Student: The target is a STAS/SEC14 domain-containing protein from Verrucomicrobiaceae. What is its site like?

Tutor: It spans helices and loops, with aromatic and aliphatic side chains alongside charged ones. All structures and outcomes here are computed predictions; nothing is measured.

Student: The target sequence is: MSATLLDAADGIVTITINGRLSPEDLAAAHASAGAYLREWAGGSLLIHGEHFQGWTREGDWADLAFQTANDDLIRKMAIVGDTRWQDLVVIFTAKRMRPFPIEYFPIGQTDEALAWLKS

The starting antibody Fv is: VH: EVQLVQSGAEVKKPGDSLKISCKGSGYGSIFDFEGWVRQKPGKGLEWMGIITIFFLIKRYSPSSLGQVSISVDKSISTAYLQWSSLKASDTAMYYCARMIYREEKKRNHYFLEYWGQGTLVTVSS VL: QSVLTQPPSVSAAPGQKVTISCSGSNSNFKSKRFSWYQQLPETAPKLLIYENNNRPSGIPDRFSGSKSGTSATLGITGLQTGDEADYYCGTSDVAELTTVFGTGTKVTVL

Tutor: H: and L: mark the binder's heavy and light chains, each numbered sequentially. Unprefixed residues belong to the target.

Student: What does H:p.Phe31Leu/H:p.Glu103Lys do?

Tutor: It is predicted to be harmful. H:Phe31 in CDR-H1 lies against Trp55, Leu88, Ile91 and Phe92, while H:Glu103 in CDR-H3 forms a salt bridge with Arg20. The variant cannot be placed reliably, so its contacts are unknown, and neither substitution can be blamed alone.

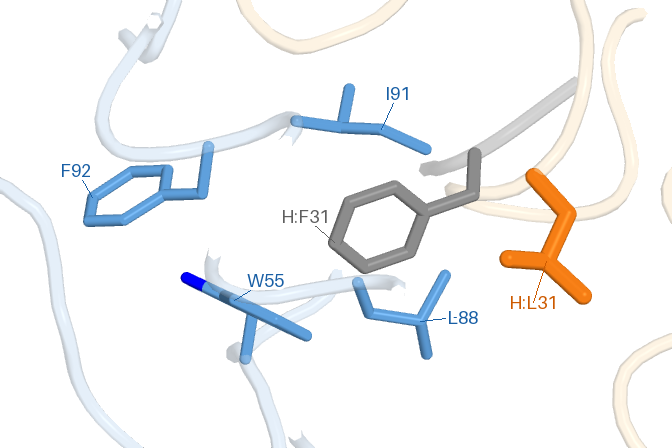
H:p.Phe31Leu beside Trp55, Leu88, Ile91 and Phe92, with the old side chain gray, the new orange and target residues blue. Each close-up shows one of several predicted models, with close polar atoms joined by dashes; the text counts only contacts that most of the models share.

Student: And L:p.Ala95Asn, in CDR-L3?

Tutor: That is predicted to be neutral. Asparagine keeps alanine's contact with Val90 and adds a hydrogen bond to Asp87, which may only repay the cost of shedding water. The start remains the running best.

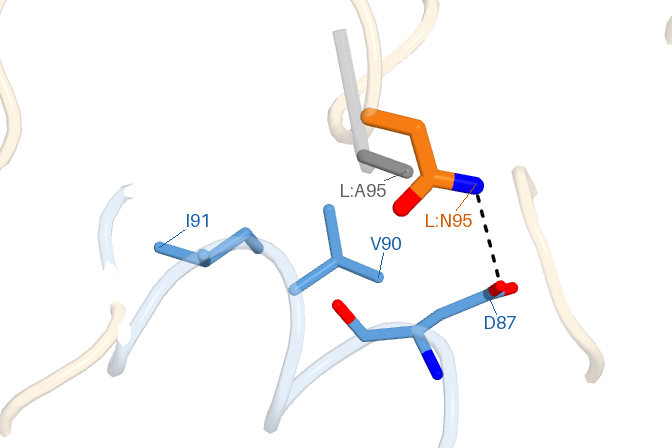
L:p.Ala95Asn with Asp87, Val90 and Ile91.

Student: What about nearby L:p.Leu97Ile?

Tutor: It is predicted to be harmless, but is not kept. Leucine only grazes Ile91, and isoleucine makes no lasting contact. The Arg20 salt bridge and L:Ala95's contact with Val90 also disappear without evident cost.

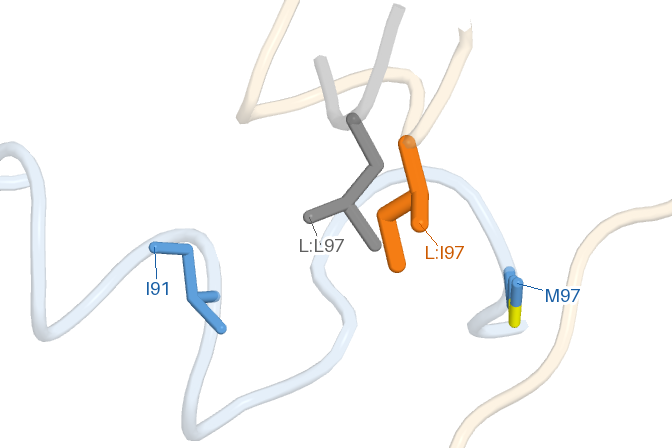
L:p.Leu97Ile with Ile91 and Met97.

Student: How does H:p.Ile30Leu/H:p.Asn108Arg fare?

Tutor: It outperforms the start in silico and becomes the running best. In CDR-H1, H:Leu30 keeps isoleucine's Trp55 contact and also reaches Arg57. In CDR-H3, H:Arg108 merely brushes Asp87, which asparagine hydrogen-bonded. Elsewhere H:Phe55 gains Trp55, though other contacts go, including the Arg20 salt bridge. Better packing around Trp55 may explain the gain, but the pair shares the credit.

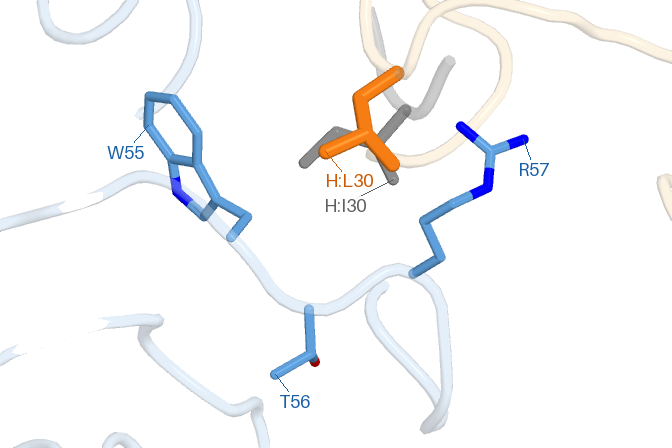
H:p.Ile30Leu with Trp55, Thr56 and Arg57.

Student: What happens with L:p.Val94Ile?

Tutor: The score is about level, so valine stays. This CDR-L3 valine touches Asp87 and Ile91, whereas isoleucine touches only Ile91. The extra carbon seems to offer nothing.

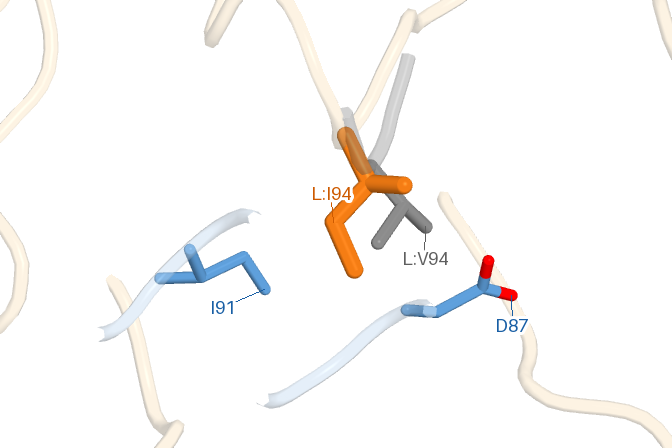
L:p.Val94Ile with Asp87 and Ile91.

Student: And H:p.Phe33Leu, in CDR-H1?

Tutor: It is predicted to be beneficial and is carried forward. Phenylalanine rests against Ile91, leucine has no stable target contact, and L:Val94 loses Ile91 too. These losses do not explain the improvement.

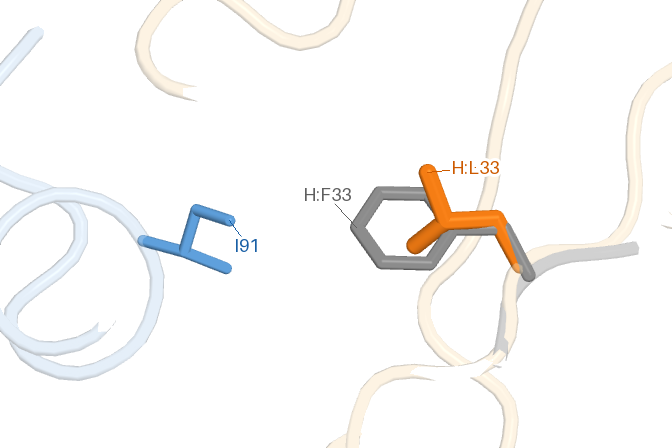
H:p.Phe33Leu with Ile91.

Student: What of H:p.Leu30Gly/H:p.Tyr101Asp?

Tutor: This pair is expected to reduce affinity. Glycine gives up leucine's packing against Trp55 and Arg57, and aspartate in CDR-H3 gives up tyrosine's against Leu88. Neither new residue engages the target, and either loss could matter.

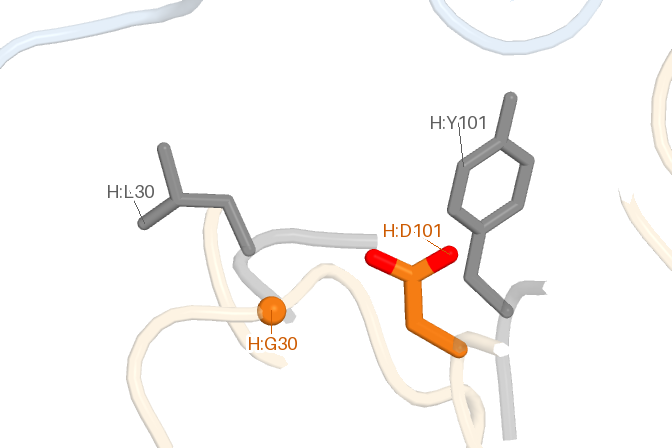
H:p.Leu30Gly/H:p.Tyr101Asp, with the old binder overlaid on the new pose and no target residue near enough to draw.

Student: How about H:p.Phe55Arg/H:p.Tyr101Ser?

Tutor: It is inferior by the score. H:Phe55 in CDR-H2 sits among Trp55, Trp61 and Phe92. Arginine retains the latter two and hydrogen-bonds to their backbones and to Gln67, but loses Trp55. Serine loses Leu88. New polar bonds may not compensate for placing a charge among aromatic rings, although the substitutions' effects cannot be separated.

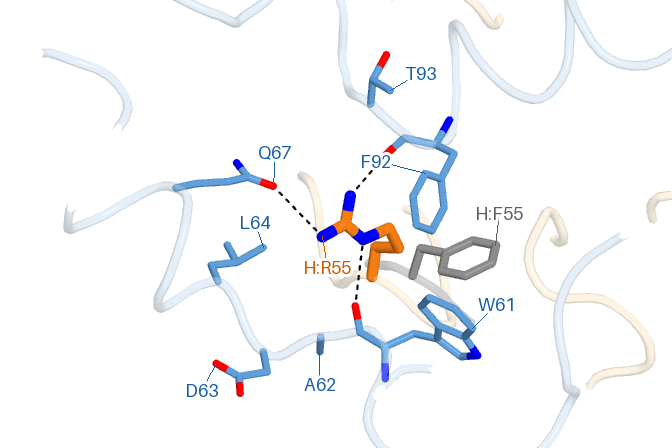
H:p.Phe55Arg with target residues including Trp61, Gln67 and Phe92.

Student: And H:p.Phe55Leu alone?

Tutor: It is predicted to be strongly deleterious. Leucine holds on to Phe92 but reaches neither Trp55 nor Trp61. Being hydrophobic is apparently insufficient here; spanning these aromatic residues seems to need the broad, flat ring.

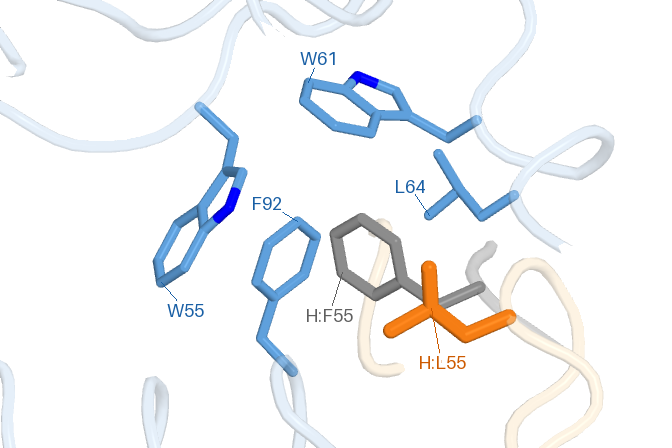
H:p.Phe55Leu with Trp55, Trp61, Leu64 and Phe92.

Student: What does H:p.Ile57Leu do in the same loop?

Tutor: It underperforms badly in silico. In the running best, isoleucine touches Phe92 and Ala94. Leucine keeps only Ala94, and H:Phe55 loses Trp55. The two side chains are isomers, so branching close to the backbone may be what fits this spot and supports the neighbouring ring.

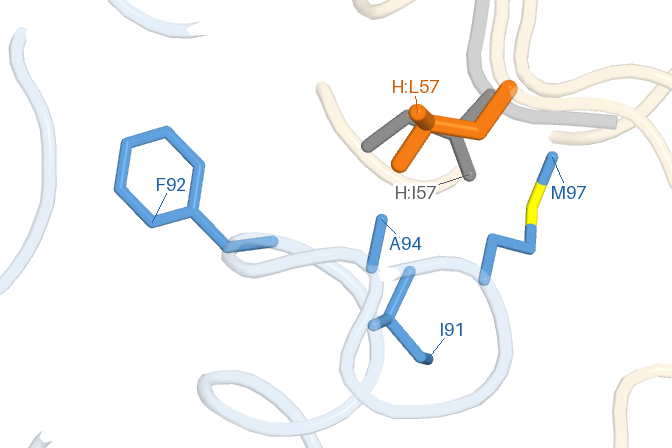
H:p.Ile57Leu with Ile91, Phe92, Ala94 and Met97.

Student: What about H:p.Tyr101Leu?

Tutor: This is predicted to be helpful and joins the running best. Leucine only skims Leu88, where tyrosine packed, while L:Val94 and L:Ala95 gain contact with Asp87. Perhaps a smaller nonpolar residue lets the loops settle differently. Aspartate and serine are smaller too, but they are polar and came with other substitutions.

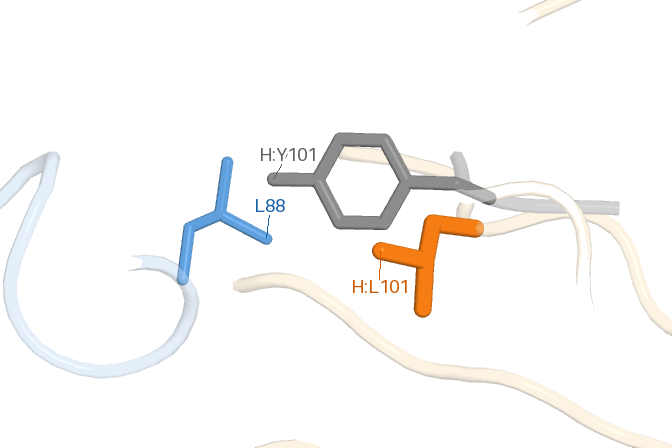
H:p.Tyr101Leu with Leu88.

Student: And H:p.Phe111Ala, also in CDR-H3?

Tutor: It is predicted to be neutral and is left behind. Neither residue contacts the target consistently. Indirect changes may cancel: H:Glu103 regains Arg20 and H:Phe31 regains Phe92, while H:Phe55 loses Trp55 and those light-chain contacts with Asp87 vanish.

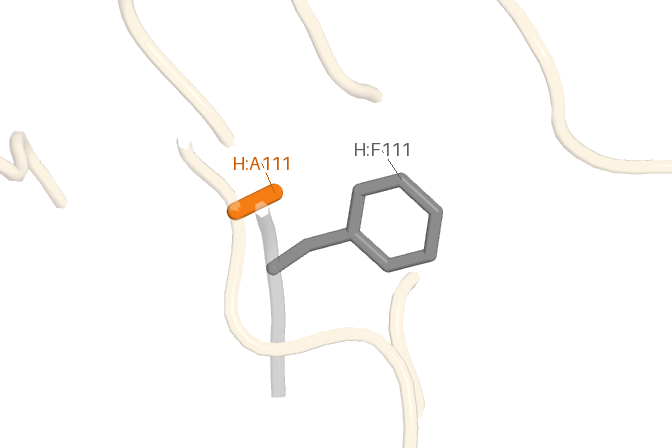
H:p.Phe111Ala, with no target residue near enough to draw.

Student: How does the reversion H:p.Arg108Asn compare?

Tutor: Reverting is expected to reduce affinity. In the running best, H:Arg108 now forms a salt bridge with Asp87, lies along Asp87 and Leu88, and hydrogen-bonds to the backbone of Arg84. Asparagine just grazes Leu88. This isolates arginine's value in the present setting, where its reach and charge seem to outweigh repulsion from Arg84.

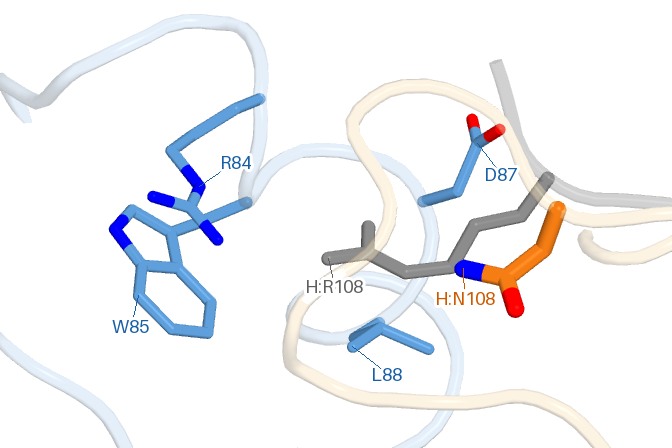
H:p.Arg108Asn with Arg84, Trp85, Asp87 and Leu88.

Student: What happens with H:p.Lys106Pro?

Tutor: By the score, it is far inferior. Lysine has no persistent target contact. Proline meets Arg84, but H:Arg108 loses its hydrogen bond there, and H:Arg59 parts from Arg96. Proline restricts the backbone and may distort CDR-H3.

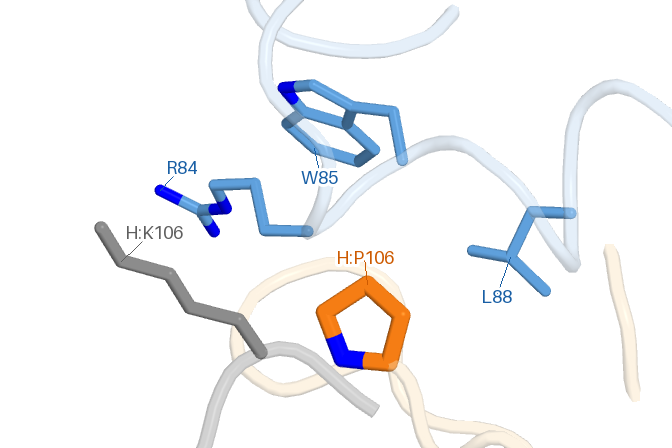
H:p.Lys106Pro with Arg84, Trp85 and Leu88, the old binder overlaid on the new pose.

Student: And H:p.Leu30Arg?

Tutor: It is predicted to be very harmful. Arginine keeps leucine's contacts with Trp55 and Arg57 and adds hydrogen bonds to the backbones of Trp55 and Thr56. However, it brings positive charge close to Arg20 and Arg57, and repulsion probably dominates.

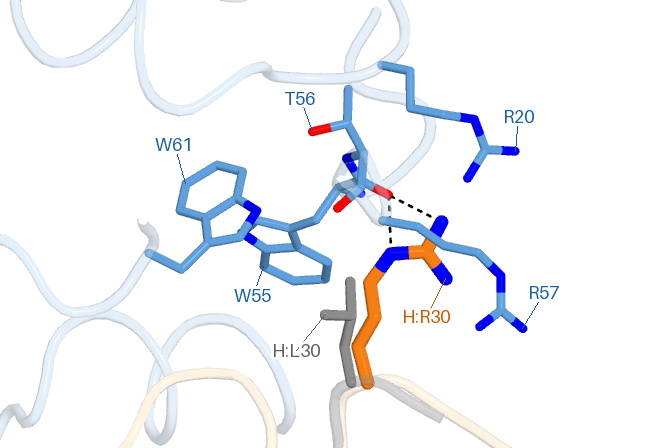
H:p.Leu30Arg with Arg20, Trp55, Thr56, Arg57 and Trp61.

Student: What about L:p.Ala95Asn/L:p.Leu97Phe?

Tutor: The variant underperforms the running best in silico. Asparagine keeps Val90 but loses alanine's contact with Asp87, as does L:Val94. Phenylalanine touches Ile91, as leucine now does. Its bulk may shift CDR-L3, but asparagine's earlier neutrality belongs to a different background, so either could be responsible.

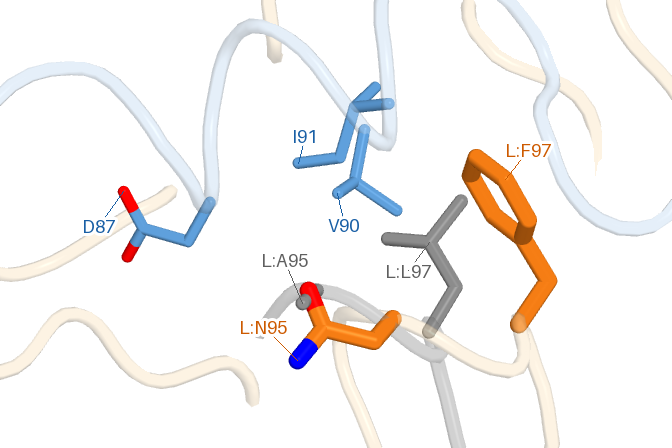
L:p.Ala95Asn/L:p.Leu97Phe with Asp87, Val90 and Ile91.

Student: Which design is best overall?

Tutor: The one carrying H:p.Ile30Leu/H:p.Phe33Leu/H:p.Tyr101Leu/H:p.Asn108Arg. It is far superior to the start by the score, with moderate confidence in its predicted interface.

Its sequence is: VH: EVQLVQSGAEVKKPGDSLKISCKGSGYGSLFDLEGWVRQKPGKGLEWMGIITIFFLIKRYSPSSLGQVSISVDKSISTAYLQWSSLKASDTAMYYCARMILREEKKRRHYFLEYWGQGTLVTVSS VL: QSVLTQPPSVSAAPGQKVTISCSGSNSNFKSKRFSWYQQLPETAPKLLIYENNNRPSGIPDRFSGSKSGTSATLGITGLQTGDEADYYCGTSDVAELTTVFGTGTKVTVL

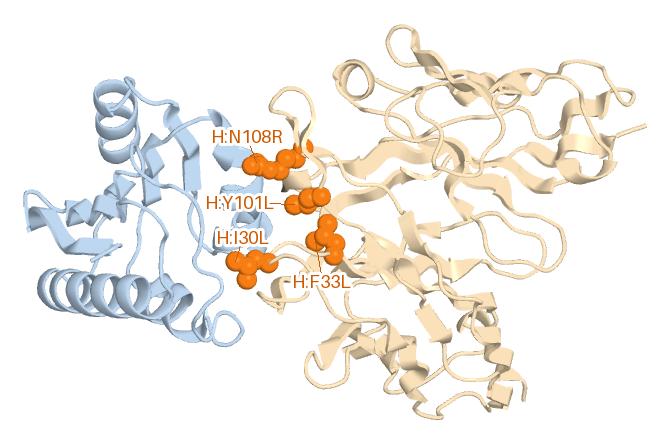
The whole final complex, target pale blue and binder pale orange, with side chains that differ from the start as orange spheres.

Student: So what does this target want from a binder?

Tutor: The predictions favor well-shaped nonpolar side chains around Trp55, Trp61 and Phe92: an aromatic ring at H:Phe55, beta branching at H:Ile57 and an uncharged chain at H:Leu30. H:Phe31 spans Trp55, Leu88 and Ile91, though no variant isolates its role. Near Asp87, they favor the long, positive H:Arg108, and at H:Leu33 and H:Leu101 they prefer leucine to the original rings.

CDR-L3 covers Asp87, Val90 and Ile91 with no predicted gain from larger residues, and L:Glu96 supplies an untested salt bridge to Arg96. The predictions argue against positive charge beside Arg20 and Arg57, proline in place of H:Lys106, and even conservative leucine substitutions at H:Phe55 or H:Ile57.